Fitting a helical minibinder to a Nostoc DUF4440 protein

A lone tyrosine stands out in the binding site of this target, a DUF4440 domain-containing protein from an unclassified Nostoc. It lies among strands that mix greasy and charged side chains, and a 91-residue helical binder meets them chiefly with its third and fourth helices. Every structure and verdict here is computed, and none has been tested by experiment.

Target: MKKSNIALTTLLTASIFIHAGMAKANIQSDRQEILQKLDWMSKGCNAGNIKQCYAYCANDFQEIQVDGKVLILKESIKNIKQFYQQVSKYRFREEVIRVNVDGNLAGVVGVAYSESVIGNKRIYRQTPYEDLWEKTNKGWLLISRSWYQGNDNEVAIGR

Starting binder: MSKKDLDKLSDEELLELYAEALEGGKDFETLFDIKFALFARAYKEFEKENGGTDDPEVRQEAFREKRRELFKLIAKAMRKVKKKKDDDDDD

The predicted pose of the binder on its target:
């Protein structure tokens, strides 16, 4: 039966390629989920929307500062609330360099770019970071972000 | 440094390599590769030891303590590198 043989051959071939493609698509799907969640949170941070900025942080999320100081999620949120009260203009974005997925654990390395106006000063920051992400029953969640020493440029406004 | 090379190192050797890379001013992608190798290995080891559970949240909670221990060891390595630099600067 010609259609049955074509469908059976396609099903068998598609099953083999579907398994290889599903494994590749699962890694690509994991990467896409992480990148989409990062982009969503990044847009929240840019807009001063704290709920969105931390939307996919695990409850035990930890932020590791450049000096090695560790903040729990509650402390990170407190700090950014205070920062938003001080800033008159803020822009934030990230560039992802690499995503490594290894089962239910993933790492992200990238660079955060920000522009902040505080008083009469405009501050441009470029700060490398790395993330650890874990896949849970709620999907991928951010469990830690570590900051590395980056570059700051400060310009006096109206001078 | 390749994943293959990092997989040959023990956890202590990875922590020493991380501290040396940090002291030597290696780029953050190199620091990431070392740190991720350490955490990925620790996660896989916990999955093997606790692999009888299908609940991802139970596994996440079991791994949380190991993760905290690894961050403590990384922080200790960072302090050791800073202390070594301060002592060398006195020379």
């Amino acid at each position: 039966m010609k259609k049955s043989n074509i469908a059976l051959t396609t099903l068998l071939t598609a099953s083999i390629f579907i398994h290889a493609g599903m494994a590749k698509a699962n890694i690509q799907s994991d990467r896409q989920e992480i990148l989409q969640k990062l982009d969503w949170m990044s847009k929240g941070c840019n807009a001063g929307n704290i709920k969105q900025c931390y939307a996919y942080c695990a409850n035990d999320f930890q932020e590791i500062q450049v000096d090695g100081k560790v903040l729990i999620l509650k402390e990170s949120i407190k700090n950014i609330k205070q920062f938003y009260q001080q800033v008159s203009k803020y822009r934030f974005r990230e560039e992802v360099i690499r995503v490594n997925v290894d089962g239910n654990l993933a790492g992200v390395v990238g660079v955060a770019y920000s522009e902040s106006v505080i008083g009469n000063k405009r501050i441009y920051r470029q700060t490398p970071y790395e993330d650890l992400w874990e896949k849970t029953n709620k999907g991928w969640l951010l469990i830690s972000r570590s900051w590395y020493q980056g570059n700051d440029n400060e310009v006096a406004i109206g001078r | 440094m390749s994943k293959k090379d990092l997989d040959k190192l023990s956890d202590e050797e990875l922590l020493e390599l991380y501290a040396e890379a940090l002291e030597g001013g290696k780029d953050f992608e190199t620091l990431f590769d070392i740190k991720f190798a350490l955490f990925a290995r620790a996660y896989k080891e916990f999955e093997k030891e606790n692999g009888g559970t299908d609940d991802p949240e139970v596994r996440q909670e079991a791994f949380r303590e190991k993760r905290r221990e690894l961050f403590k060891l990384i922080a200790k390595a960072m302090r050791k590198v800073k202390k070594k630099k301060d002592d060398d600067d006195d020379d």

That tyrosine is the target's Y148. Each step makes replacements in the binder and is compared with the best design so far, initially the starting one.

The first step is Y18→F/E29→K. Y18 grazes target Y148, and E29 forms a salt bridge with target R98. The score is essentially unchanged, so neither is kept. F18 still grazes Y148, while K29 hydrogen-bonds to R98 through backbone. The salt bridge appears dispensable.

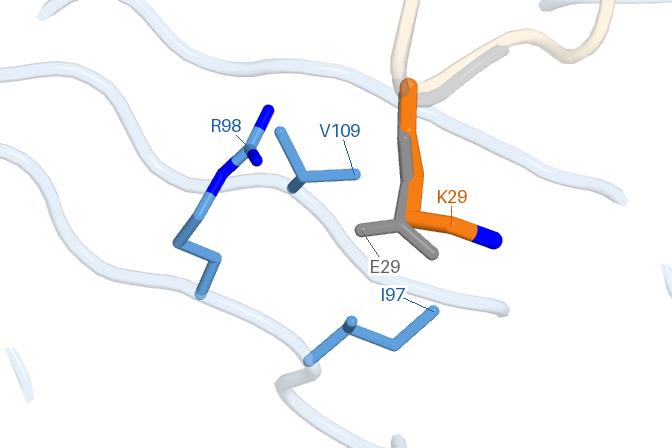
E29→K near target I97, R98 and V109, with the old side chain gray, the new one orange and target residues blue. Dashes in these pictures mark polar contacts in a single prediction; a bond that most other predictions lack is treated as absent in the text.

Next comes F32→Y/K44→Y. F32 lies on target R98, N100, G107, V108, V109 and E130, and K44 pairs with target D102. Predicted binding holds level, and both are set aside. Y32 loses N100 and V108 but hydrogen-bonds to the G107 backbone, while Y44 trades its salt bridge for bonds to the backbone of D102 and N104. Gains and losses may cancel.

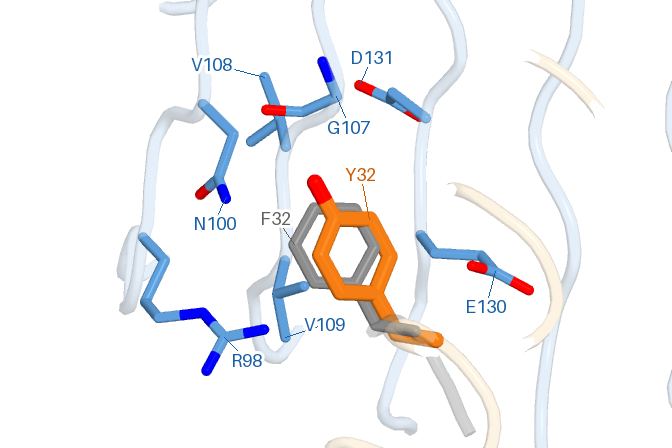
F32→Y with target R98, N100, G107, V108, V109 and E130.

F32→Q/F36→L changes the same ring and the one a turn along, which covers target N100, D102, L105, A106, G107 and L132. The result ties by the score and is not adopted. L36 reaches only L105, but Q32 hydrogen-bonds to R98 and the V108 backbone, perhaps making up for lost packing.

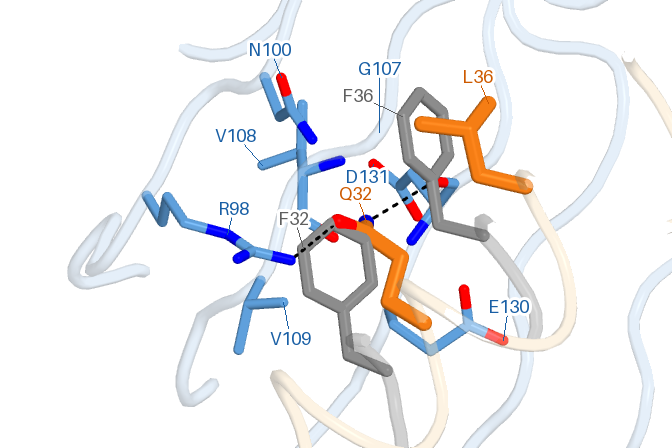
F32→Q/F36→L, with target residues including R98, N100, V108 and E130.

In F28→W/Y43→L/R67→M, the old F28 touches target I97, V109, P128 and Y148. Y43 rests on target N104, L105 and E134, hydrogen-bonding to the last, and R67 pairs with target D60 and leans on I143. This design is expected to be a much weaker binder and is discarded. W28 loses Y148, L43 keeps only L105, and M67 just brushes I143. Binder E61 also ends up near the like-charged D60. Lost polar contacts plausibly hurt, though no single replacement can be blamed.

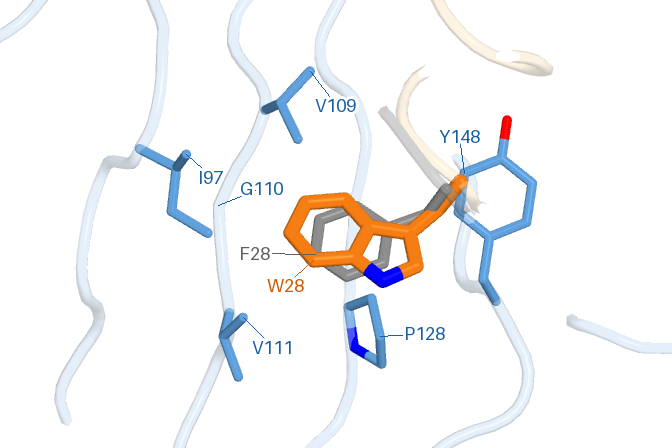
F28→W beside target I97, V109, P128 and Y148.

E29→V/F36→W alters the partner of target R98 and the ring over target L105. The pair is superior by the score and becomes the best design so far. V29 packs against target I97, and W36 covers the same six residues as the phenylalanine did. A nonpolar neighbor for I97 and a broader ring on that patch may both help.

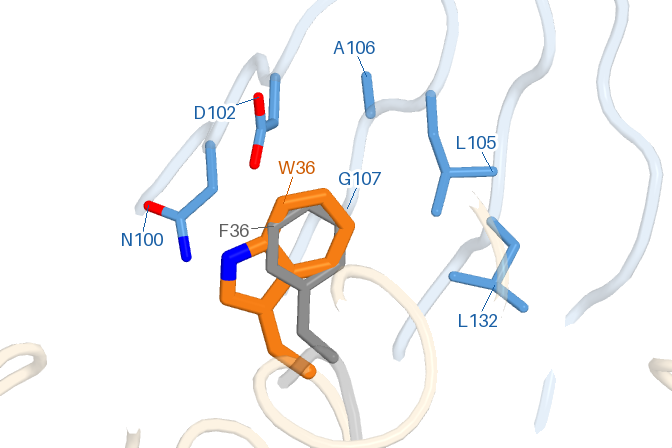
F36→W over target N100, D102, L105, A106, G107 and L132.

Then comes F28→A/K35→V. F28 now touches target I97, V109, V111, P128 and Y148, while K35 makes a salt bridge with target E130. A stronger binder is expected, and both replacements carry forward. A28 touches only P128, and V35 packs on E130. Meanwhile, binder Y18 and L22 settle against target Y148, with Y18 adding a hydrogen bond. Removing bulk may let the second helix reach the tyrosine.

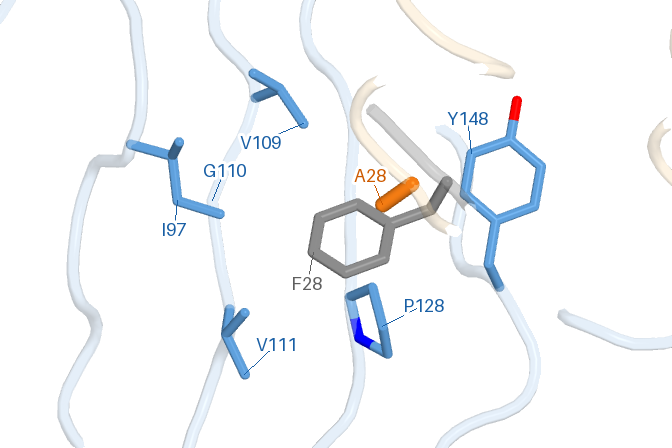
F28→A among target I97, V109, V111, P128 and Y148.

L31→S/Y43→V replaces a leucine on target Y148 and the tyrosine on target N104 and L105. The design is far inferior by the score and is dropped. No reliable binding arrangement emerges, so new contacts cannot be read. Both large setbacks so far shrink Y43, which suggests its ring matters, but losing the leucine could be just as costly.

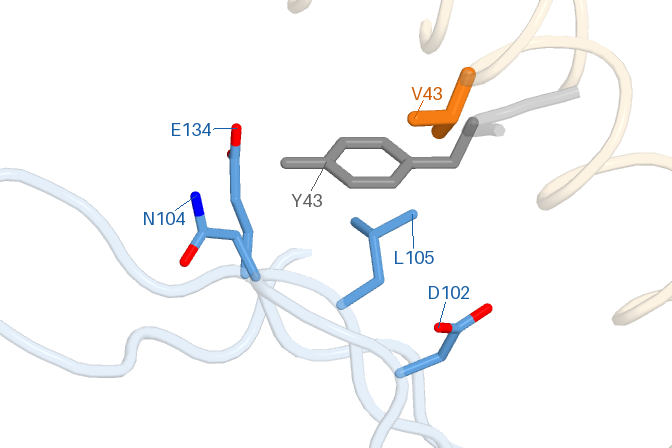
Y43→V near target D102, N104, L105 and E134.

The following step is D5→E/F71→L/M78→K. D5 has no lasting target contact. F71 touches target Q62, L132 and S144, and M78 touches target I64, V66, G68 and Y148. With these, the design is expected to be a stronger binder and becomes the best design so far. E5 stays uninvolved, and L71 packs on I64 and S144. K78 keeps most of the methionine's packing while hydrogen-bonding to target S146 and the backbone of Q65 and W147. Lysine's greasy stem and polar tip probably suit this pocket, although it is not tested alone.

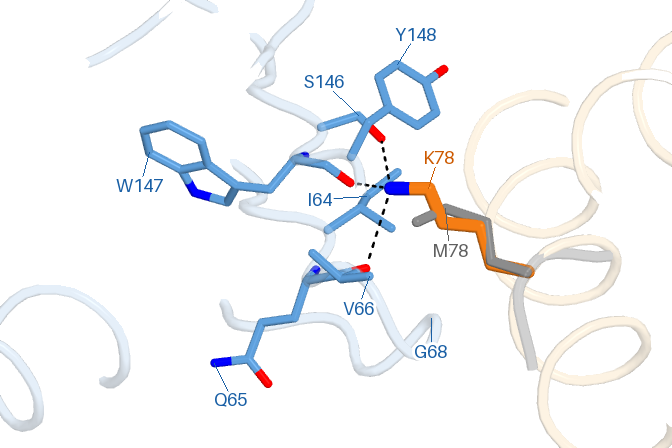
M78→K with target I64, Q65, G68, S146, W147 and Y148.

In T53→S/K80→R/K82→Y, only K82 starts with a steady contact, on target D67. The score hardly moves, and nothing is retained. Y82 also packs on D67, and the other two remain uninvolved, so this edge seems tolerant.

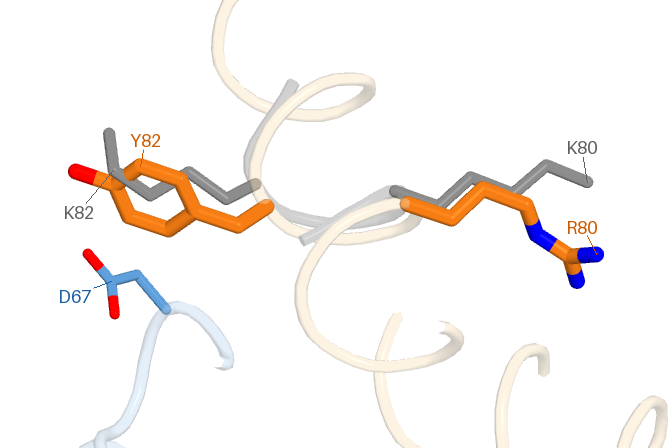
K82→Y and K80→R, shown with target D67.

A37→T/F39→M combines a position lacking steady contact with a ring on target L132. Expected binding is much the same, leaving the best design so far in place. T37 gains no partner, and M39 still reaches L132, apparently all that is needed there.

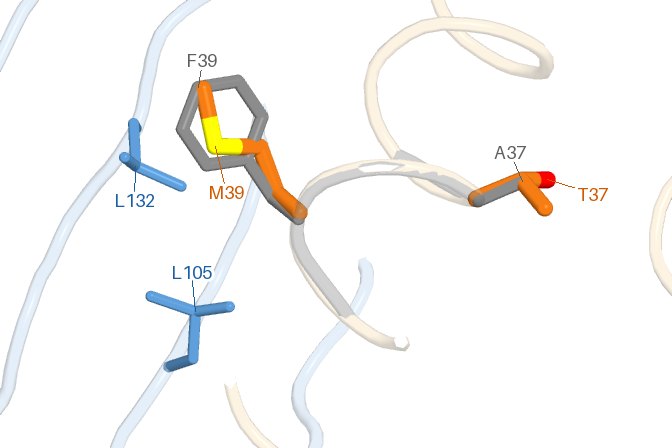
F39→M and A37→T, shown with target L105 and L132.

With K26→N/R79→K, a loop residue without steady contact changes alongside an arginine that packs on target G68 and hydrogen-bonds to its backbone. It is a draw by the score, and neither stays. N26 finds no partner, and K79 keeps the packing without the bond, which therefore seems to add little.

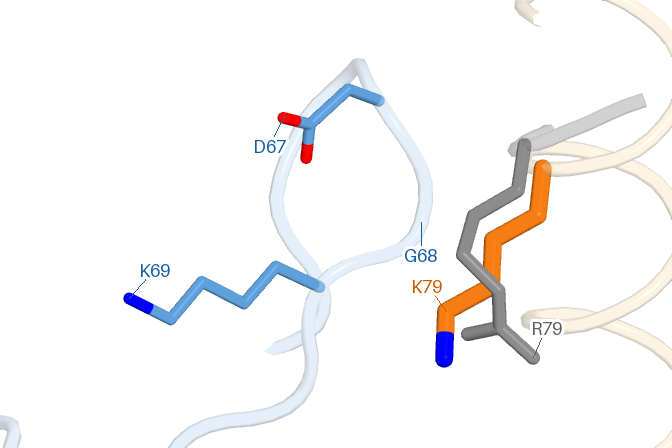
R79→K beside target D67, G68 and K69.

F39→M/R64→K revisits the contact with target L132 and changes a salt-bridge partner of target D60. The design is expected to bind about as well and is passed over. M39 holds L132 and K64 still pairs with D60, so both likely do the old jobs.

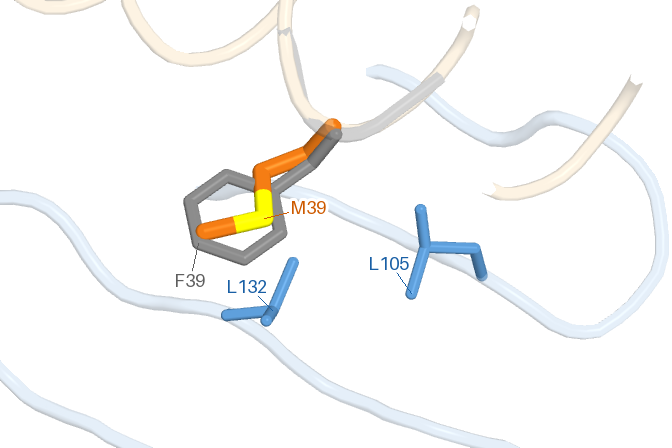
F39→M with target L105 and L132.

F32→M/F39→M swaps two rings, one now on target N100, G107, V108 and V109, the other on target L132. The prediction is a weaker binder, and the pair is rejected. M32 gains E130 but loses N100, and binder V29 slips off target I97. Since F39→M appears in two neutral steps, position 32 is the likely cause. Methionine offers neither a flat ring nor the hydrogen bonds that tyrosine and glutamine made there in the starting background.

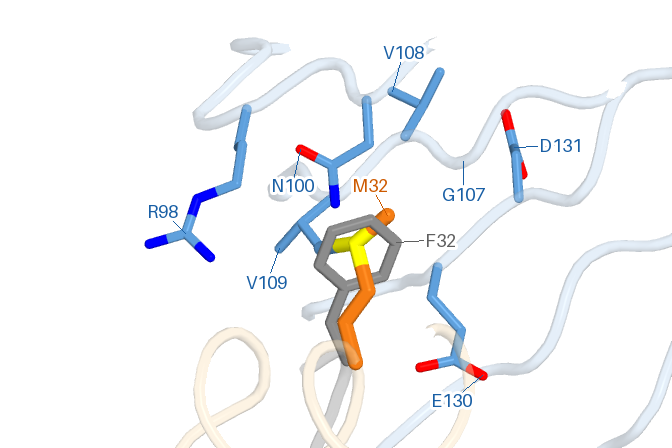
F32→M among target N100, G107, V108, V109 and E130.

K26→N/R64→K/R68→N changes the uninvolved loop residue, the salt bridge to target D60, and an arginine that skims D60. By the score it is neither superior nor inferior, and it is not carried on. K64 preserves the bridge, N68 skims target Q62, and N26 stays clear, so little of substance seems to change.

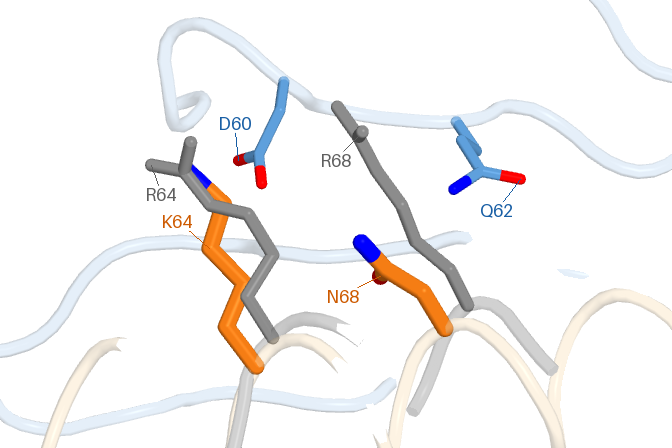
R64→K/R68→N near target D60 and Q62.

In F39→H/E57→Y/R79→F, the old F39 touches target L132, E57 has no steady partner, and R79 bonds to target G68. Predicted strength stays about level, and none is kept. H39 still packs on L132, Y57 finds no partner, and F79 only brushes D67 and G68. Positions 39 and 79 again look forgiving.

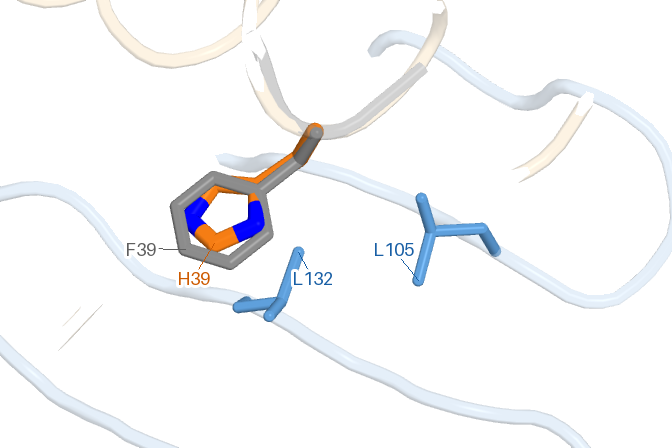
F39→H with target L105 and L132.

The overall best carries D5→E/F28→A/E29→V/K35→V/F36→W/F71→L/M78→K. It is expected to be a far stronger binder than the start, with a confidently modelled interface.

Final binder: MSKKELDKLSDEELLELYAEALEGGKDAVTLFDIVWALFARAYKEFEKENGGTDDPEVRQEAFREKRRELLKLIAKAKRKVKKKKDDDDDD

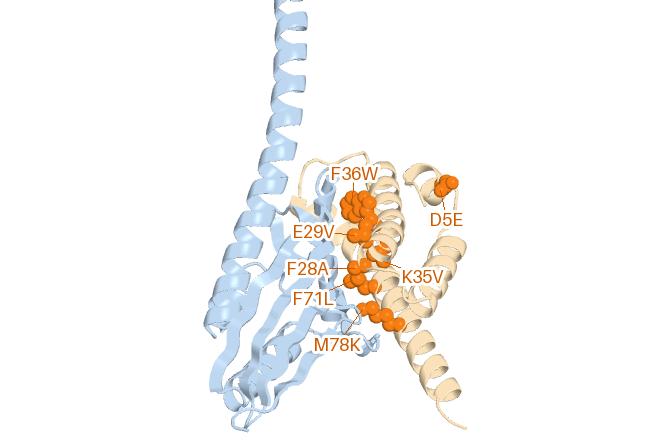
The final complex, with the target pale blue, the binder pale orange and side chains that differ from the start as orange spheres.

The predictions favor a third helix that lays rings across the target's strands: phenylalanine at 32 over G107 to V109, tryptophan at 36 around L105, and tyrosine at 43 on N104 and L105. They favor small nonpolar residues at 28, 29 and 35, with binder Y18, L22 and L31 gathered around target Y148. On the fourth helix, the preferred pattern is leucine at 71 on target I64, lysine at 78 reaching target S146 and nearby backbone, and positive charges at 64 and 67 facing target D60. Most of these preferences rest on grouped replacements.

Positions 39, 79 and 82 allow variety, and the starting salt bridges from 29 and 35 look expendable. The changes to avoid, by these predictions, are methionine at 32 and the combinations that shrink Y43 while cutting down L31, or while enlarging F28 and removing the charge at 67.